User: The target is an archaeal CRM domain-containing protein. The site is a surface of helix and loop where many charged side chains, mostly acidic, surround a few hydrophobic ones. How can a nanobody repay the cost of stripping water from such a surface?

Target sequence: MSALRKRDTKGSKFCAWCQEMKEIPANIRRMAHDRDFRVTLRIGRSGLSDAMYDELNAQLSSRKVVKIKINKGLTDEREERRQIFEEIAERTGSVLVDARGNVAIYWLK

Starting nanobody: QLQLVESGGGLVQAGGSMRLSCAASRNIIFFRTGWHRQAPGKQRELVAKIFQKFIKYADSVKGRFTISRDNTKNTVYLQMNSLKVEDTAVYYCAANDLRTGEDYWGQGTQVTVSS

Predicted structure:
Amino acid sequence: MSALRKRDTKGSKFCAWCQEMKEIPANIRRMAHDRDFRVTLRIGRSGLSDAMYDELNAQLSSRKVVKIKINKGLTDEREERRQIFEEIAERTGSVLVDARGNVAIYWLK
Amino acid sequence: QLQLVESGGGLVQAGGSMRLSCAASRNIIFFRTGWHRQAPGKQRELVAKIFQKFIKYADSVKGRFTISRDNTKNTVYLQMNSLKVEDTAVYYCAANDLRTGEDYWGQGTQVTVSS
Repeated sequence: MSALRKRDTKGSKFCAWCQEMKEIPANIRRMAHDRDFRVTLRIGRSGLSDAMYDELNAQLSSRKVVKIKINKGLTDEREERRQIFEEIAERTGSVLVDARGNVAIYWLK
Repeated sequence: QLQLVESGGGLVQAGGSMRLSCAASRNIIFFRTGWHRQAPGKQRELVAKIFQKFIKYADSVKGRFTISRDNTKNTVYLQMNSLKVEDTAVYYCAANDLRTGEDYWGQGTQVTVSS
């Protein structure tokens, strides 16, 4: 019998980032992963302008959960894109719920 | 407005080391920053860039050069080791304001590597 799964790191539930995960309610997580949840803000070559933040903050205040997309031209580096997504969360005081490819989802608690 | 001032350039023997500094006139935490260089008769090229935890190097300098940033001193550094004659160029500090898309450049500092 194969013992390839005998040692599971899944038995260790305690990691540095797990507290962030605990603070995201299940209903928010379901909303974020709903396949009909649409992008409502796109960030183009002009970058993270004040106008972009004004719009994103308005959407977050109204809907609490917002999906954004970074269009090509801002960065083509995956790790830089991750840092940009994190910067947006910091600037809006929101939680980065999920980030895949050019798309990120934010929640304002 | 952001002002960038490079220092640390000069003449160095091949195989030697040199450290460039770029002092910014204000907080650079929300800027993408880096170093470019332009050798005589060539186009300006990226050497290294840094934003938060993201760092990228040109292939020609990877393993020899190290970019770092001290946000408390508003300063970007380029440590250049194992220098080659081919590294001879004017080195420019650059910053991109993610809020406006604006680019800022220093005046440049000459690095000359002699054999």

Advisor: We can compare each mutant with its parent, the best design so far. All structures and binding effects here, however plausible, are computed rather than measured. Numbering is sequential along each chain, with no antibody scheme, and every substitution is in the binder.

User: The starting design has no reliable pose, so K53 in CDR2 has no contacts to describe. Could K53R cost the binder some of its grip?

Advisor: No, the predicted grip tightens, and this mutant becomes the parent. R53 forms a salt bridge with target E86, rests against target Q83 and hydrogen-bonds to it through its own backbone. Arginine's longer reach may help anchor the loop to this helix.

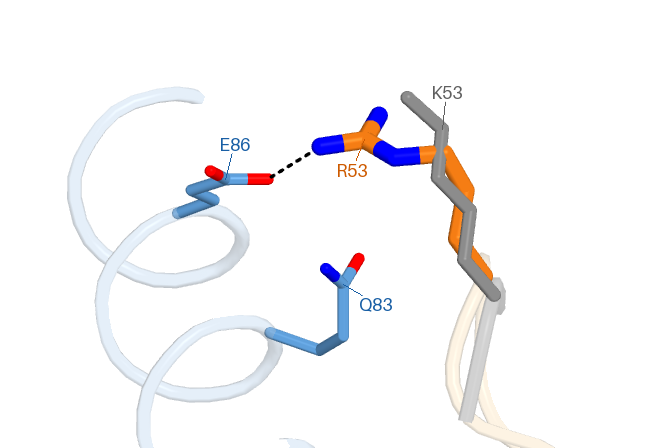
K53R beside target Q83 and E86, with the old side chain gray, the new one orange and target residues blue. In every panel, a dashed line is a polar contact in that particular model; the text follows the consensus of the predictions, so the two can differ.

User: Its neighbor F54 lies against target E77, E79 and E80. Say whether F54N raises binding.

Advisor: It doesn't; predicted binding falls sharply, and no dependable pose remains. Glutamates have hydrocarbon stems as well as charged tips, and asparagine is probably too small and polar to cover them as the ring does.

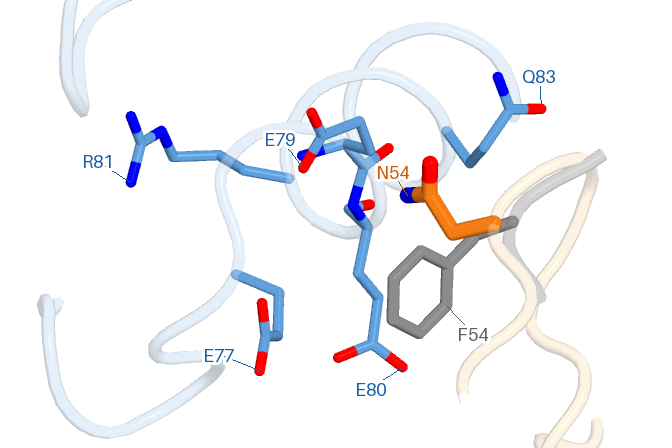
F54N overlaid on the parent's pose, near target E77, E79, E80, R81 and Q83.

User: F54Y puts a different ring by those three glutamates. Does it strengthen or weaken the complex?

Advisor: It greatly weakens the modelled complex, leaving the binder's placement uncertain. The only addition is a hydroxyl, which may be costly to fit or to strip of water here.

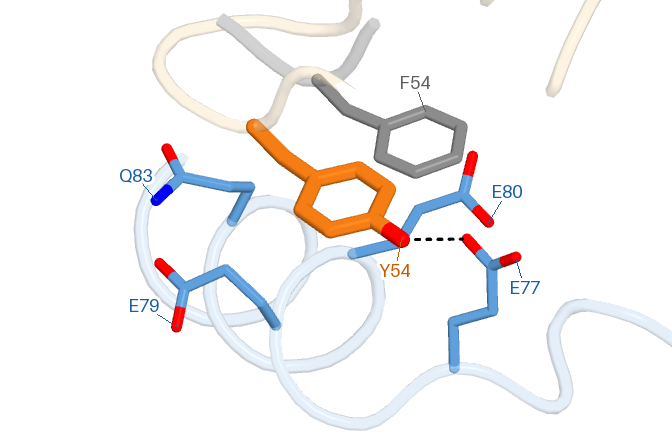
F54Y with target E77, E79, E80 and Q83.

User: K56 in CDR2 leans on target E77 and forms a salt bridge with it. Rank K56F against the parent: which binds more strongly?

Advisor: The parent, by a wide predicted margin. The mutant has no well-defined pose, plausibly because a neutral ring cannot replace the charge pair.

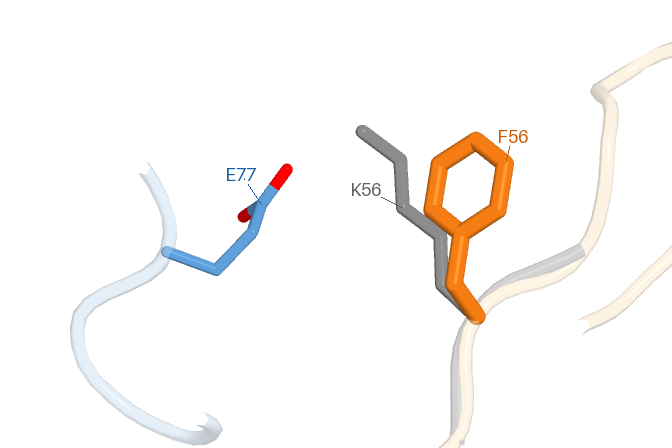
K56F overlaid on the parent's pose, beside target E77.

User: R53 contacts target Q83 and E86. Does R53T make this a better binder?

Advisor: No, it is predicted to be a worse one, with no reliable placement. Threonine is short and uncharged, so it presumably forfeits a bridge to E86 that this parent relies on.

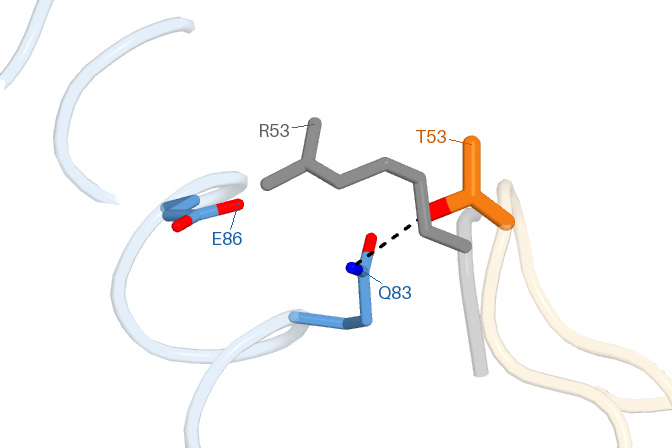
R53T with target Q83 and E86.

User: In CDR1, F30 rests against target E87 and R91. Could F30Q loosen the binder's hold?

Advisor: No, the computed hold tightens, and F30Q joins K53R in the parent. Q30 gives up the E87 contact but still lies against R91 and now hydrogen-bonds to it. An amide that accepts a hydrogen bond likely suits that arginine better than a nonpolar ring.

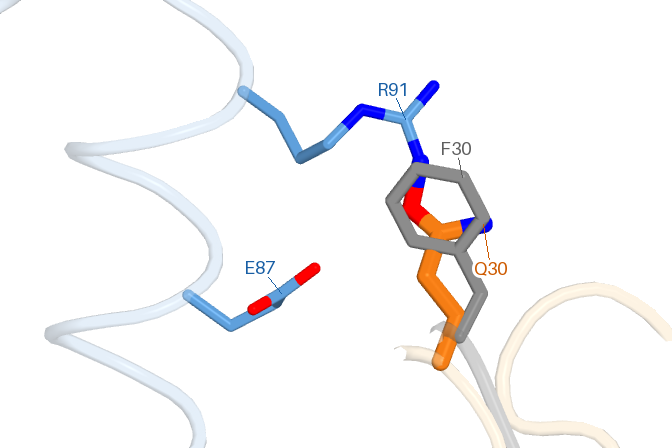
F30Q with target E87 and R91.

User: R99 in CDR3 makes a salt bridge with target D50 but sits near the like charge of target R91. Say whether R99K raises binding.

Advisor: It doesn't; predicted binding is much lower, and the pose becomes uncertain. The charge is unchanged, which suggests that arginine's reach or forked hydrogen-bonding tip matters at D50.

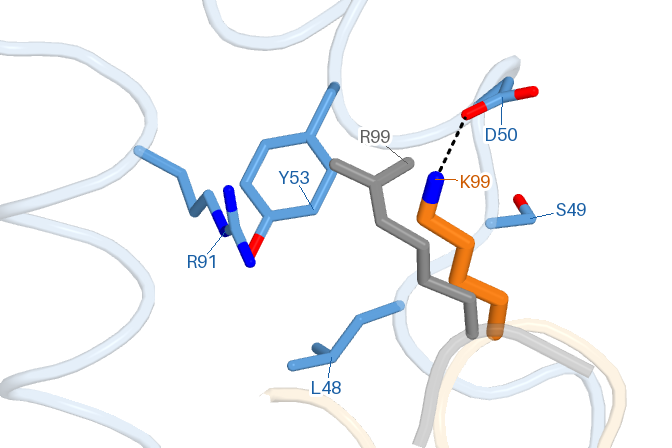
R99K with target L48, S49, D50, Y53 and R91.

User: K56 pairs with target E77. Does K56R strengthen or weaken the complex?

Advisor: It weakens the predicted complex severely. R56 retains the salt bridge but no longer nestles against E77, and binder F51 loses its contact with target E87. The bulkier tip may nudge CDR2 out of position.

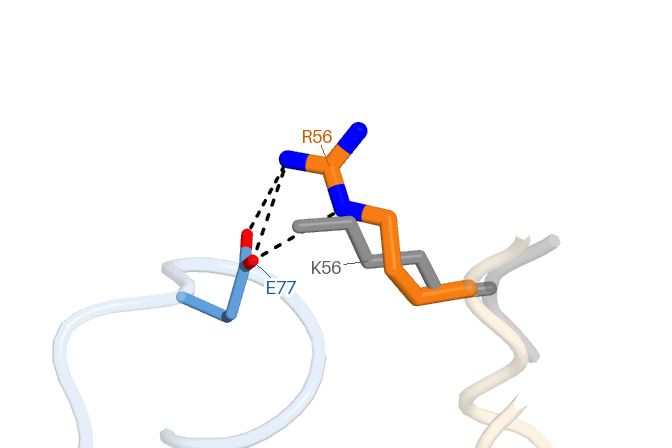
K56R beside target E77.

User: With Q30 in the parent, F54 still covers target E77, E79 and E80. Which binds more strongly, this parent or its F54Y mutant?

Advisor: The parent is expected to bind far more strongly. Y54 touches the same three glutamates, but binder K56 loses its packing against E77. The hydroxyl may disturb the local fit, though that small contact change hardly explains so large a drop.

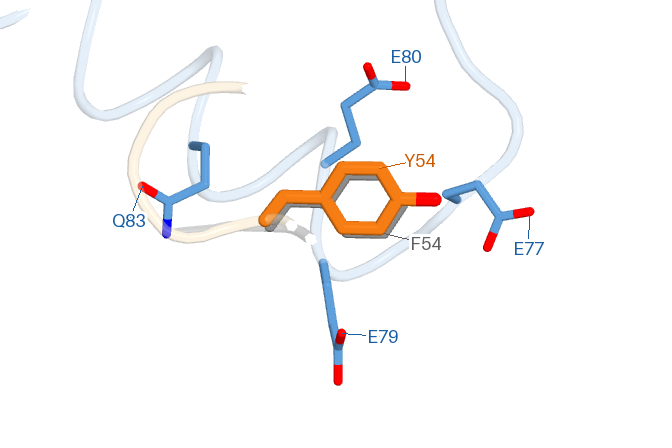
F54Y in the Q30 parent, with target E77, E79, E80 and Q83.

User: F51 in CDR2 sits on target Q83, I84 and E87. Does F51T improve the binder?

Advisor: No, it makes it far worse in the predictions, without a settled pose. Threonine probably cannot span the hydrophobic I84 and the side-chain stems around it.

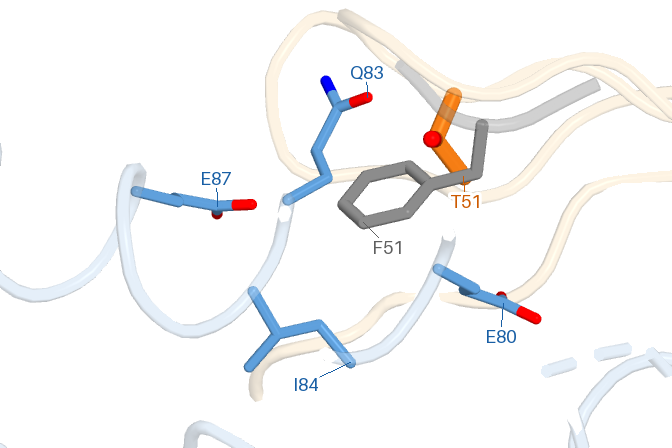
F51T with target E80, Q83, I84 and E87.

User: R99E reverses the charge that pairs with target D50 and lies close to target R91. Could it cost some grip?

Advisor: Yes, the predicted grip loosens drastically, and no trustworthy pose emerges. Any attraction to R91 seems outweighed by putting an acid next to D50.

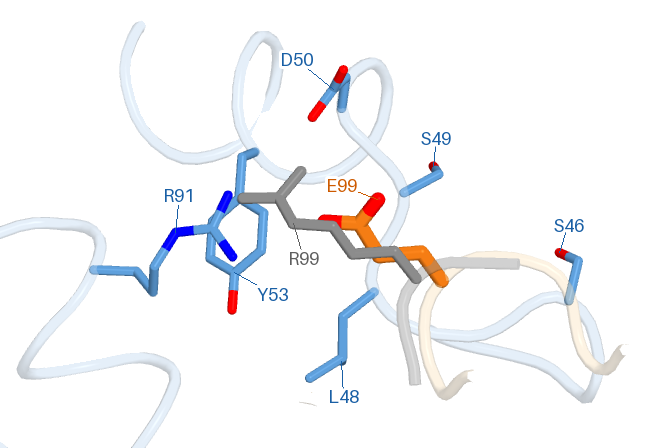
R99E with target S46, L48, S49, D50, Y53 and R91.

User: F51L swaps the ring on target Q83, I84 and E87 for a branched hydrocarbon. Say whether it raises binding.

Advisor: It doesn't; computed binding drops steeply, and the binder cannot be placed with confidence. Taken with F51T, this suggests the patch needs the ring's size and flat shape as well as its hydrophobicity.

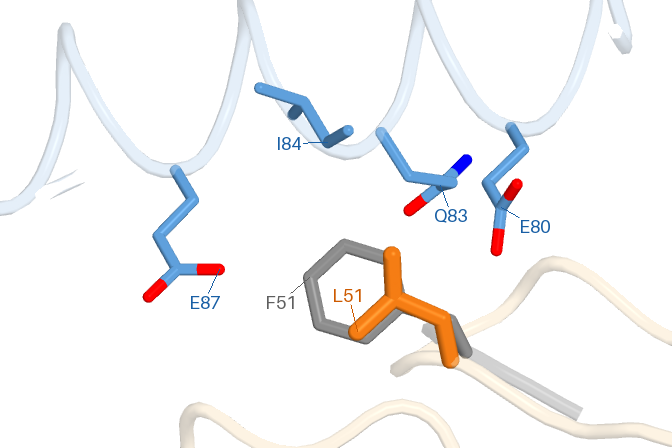
F51L with target E80, Q83, I84 and E87.

User: Q52 in CDR2 touches target Q83 and hydrogen-bonds to target E87. Does Q52R strengthen or weaken the complex?

Advisor: It greatly strengthens the modelled complex and is carried forward. R52 forms salt bridges with target E86, E87 and E90, hydrogen-bonds to both the side chain and backbone of Q83, and lies along Q83, E86 and E87. Binder L98 also gains packing against target L48. The helix brings three acids close together, which likely lets one long, positive side chain engage them all.

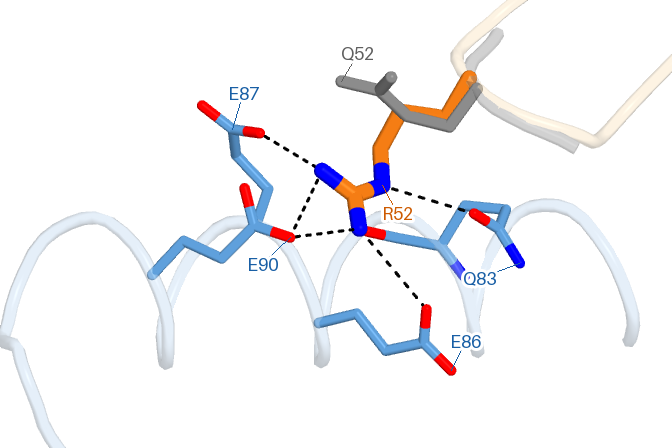
Q52R with target Q83, E86, E87 and E90.

User: R52G removes the side chain that meets target Q83, E86, E87 and E90. How does it rank against the parent?

Advisor: The parent binds far more strongly in the prediction. G52 only grazes Q83, and the position's salt bridges and hydrogen bonds are gone. That loss is the likely cause, perhaps compounded by a floppier loop.

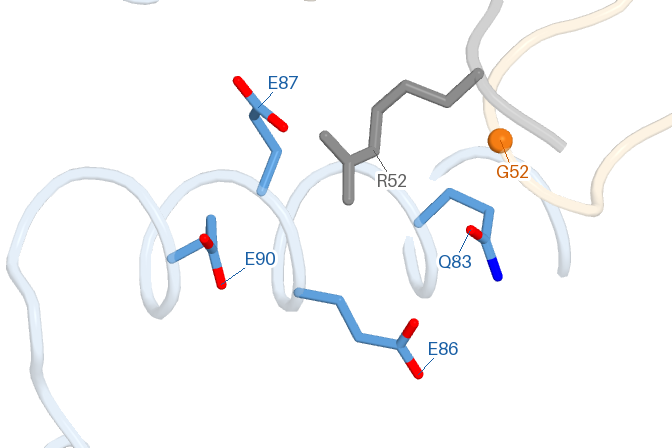
R52G with target Q83, E86, E87 and E90.

User: R53 now has its backbone hydrogen bond to target Q83 and its bridge to target E86. Does R53H make a better binder?

Advisor: No, predicted binding is about the same, and the parent keeps R53. H53 loses the bridge but preserves the backbone bond and rests against Q83. With binder R52 also reaching E86, a charge at position 53 may matter less than before.

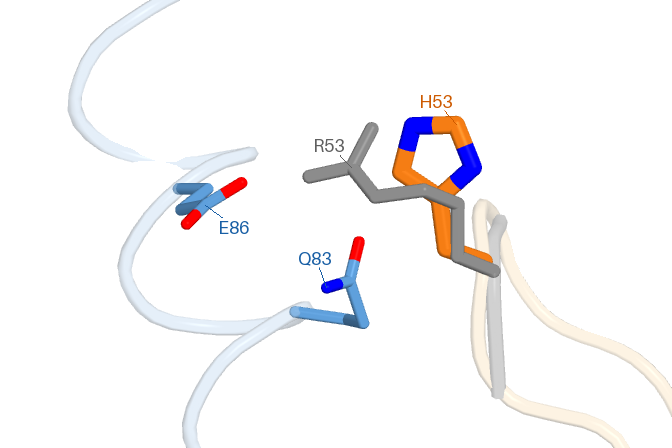
R53H with target Q83 and E86.

User: K56D puts an acid in place of the lysine that lies against target E77 and pairs with it. Could that cost the binder some grip?

Advisor: Yes, the expected grip is much looser, with no convincing pose. Aspartate probably turns attraction into repulsion, and it lacks lysine's long stem for packing.

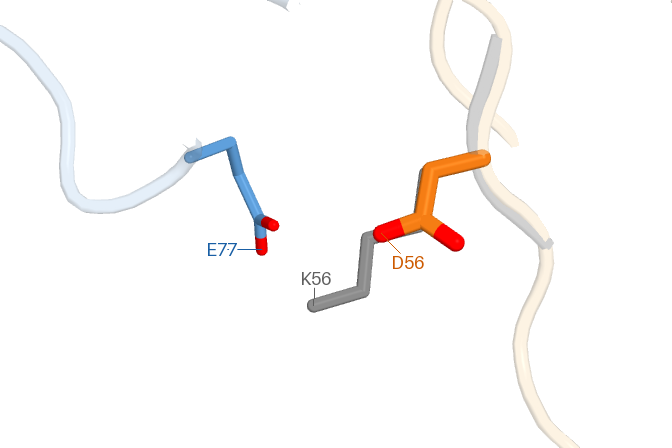
K56D overlaid on the parent's pose, beside target E77.

User: R53S shortens the residue that bonds to target Q83 and E86. Say whether it raises binding.

Advisor: It doesn't; predicted binding is essentially flat, so the parent stays. S53 hydrogen-bonds to Q83, while both it and binder R52 lack a bridge to E86. R52's remaining contacts may be enough to hold the loop. R53T has no such support in its earlier parent, although threonine's branched shape could also explain the difference.

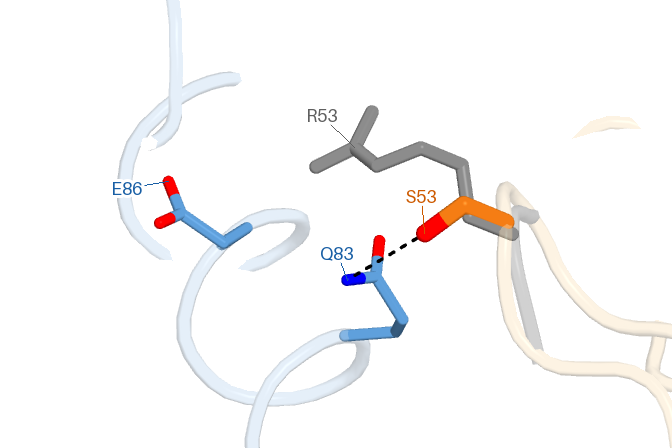
R53S with target Q83 and E86.

User: L98 in CDR3 touches target L48, and their backbones share a hydrogen bond. Does L98F strengthen or weaken the complex?

Advisor: It weakens the computed complex greatly. Yet F98 keeps both interactions and also reaches target L74 and I84, while binder Q30 gains a hydrogen bond to target Y53. The contacts do not explain the result; crowding by the larger ring is one possibility.

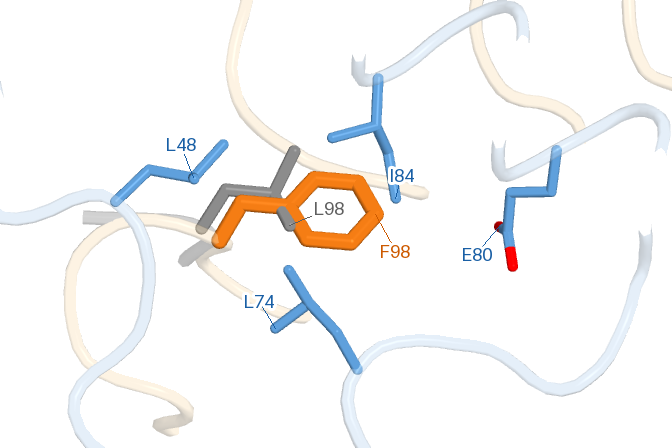
L98F with target L48, L74, E80 and I84.

User: F54R replaces the ring on target E77, E79 and E80 with a positive side chain. Which binds more strongly, mutant or parent?

Advisor: The parent is predicted to be much stronger, and the mutant finds no clear pose. As with asparagine and tyrosine, the likely lesson is that this spot favors a closely fitting nonpolar ring despite the surrounding acids.

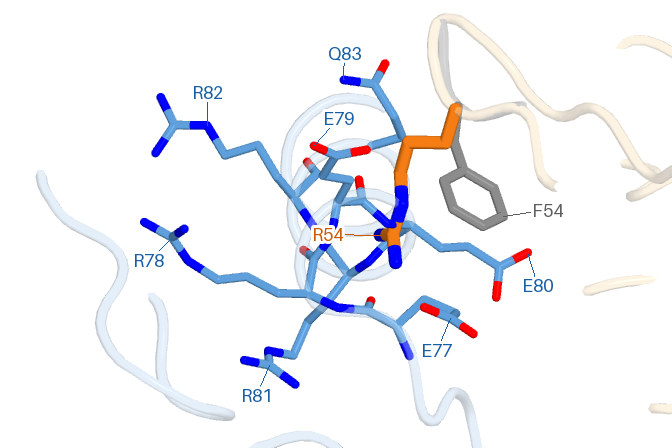
F54R overlaid on the parent's pose, with target E77 through Q83.

User: Which design ranks highest overall?

Advisor: The one carrying F30Q+Q52R+K53R, which has a confidently modelled interface and is predicted to bind far better than the start.

Its sequence: QLQLVESGGGLVQAGGSMRLSCAASRNIIQFRTGWHRQAPGKQRELVAKIFRRFIKYADSVKGRFTISRDNTKNTVYLQMNSLKVEDTAVYYCAANDLRTGEDYWGQGTQVTVSS

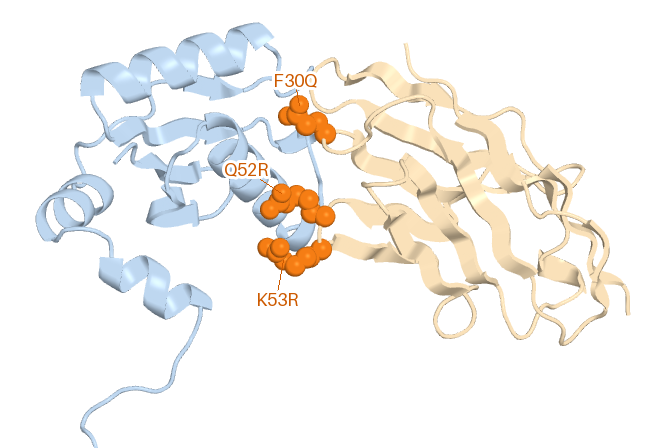
The whole final complex, with the target pale blue, the binder pale orange and the side chains from F30Q+Q52R+K53R as orange spheres.

User: What does this target want from a binder?

Advisor: The predictions favor a CDR2 that combines well-placed positive charges with flat, nonpolar rings. Binder R52 engages target Q83 and the cluster of E86, E87 and E90, while binder K56 pairs with target E77. The binder's F51 covers the patch around target I84, and its F54 lies across target E77, E79 and E80. At binder position 53, arginine is favored over lysine and threonine while Q52 is present, but with R52 in place, histidine or serine does about as well as arginine.

Around that core, the predictions favor a polar Q30 facing target R91, R99 facing target D50, and a moderately sized L98 against target L48. Binder R32 also forms a salt bridge with target E80 and hydrogen-bonds to the backbone of target L74, though no mutant tests its importance.

They argue against acids at binder positions 56 and 99, removing the side chain at 52, replacing either CDR2 phenylalanine, and putting a ring at 56 or 98. Even the conservative K56R, R99K and F54Y carry large predicted costs, so a side chain here needs to match its spot in shape as well as charge.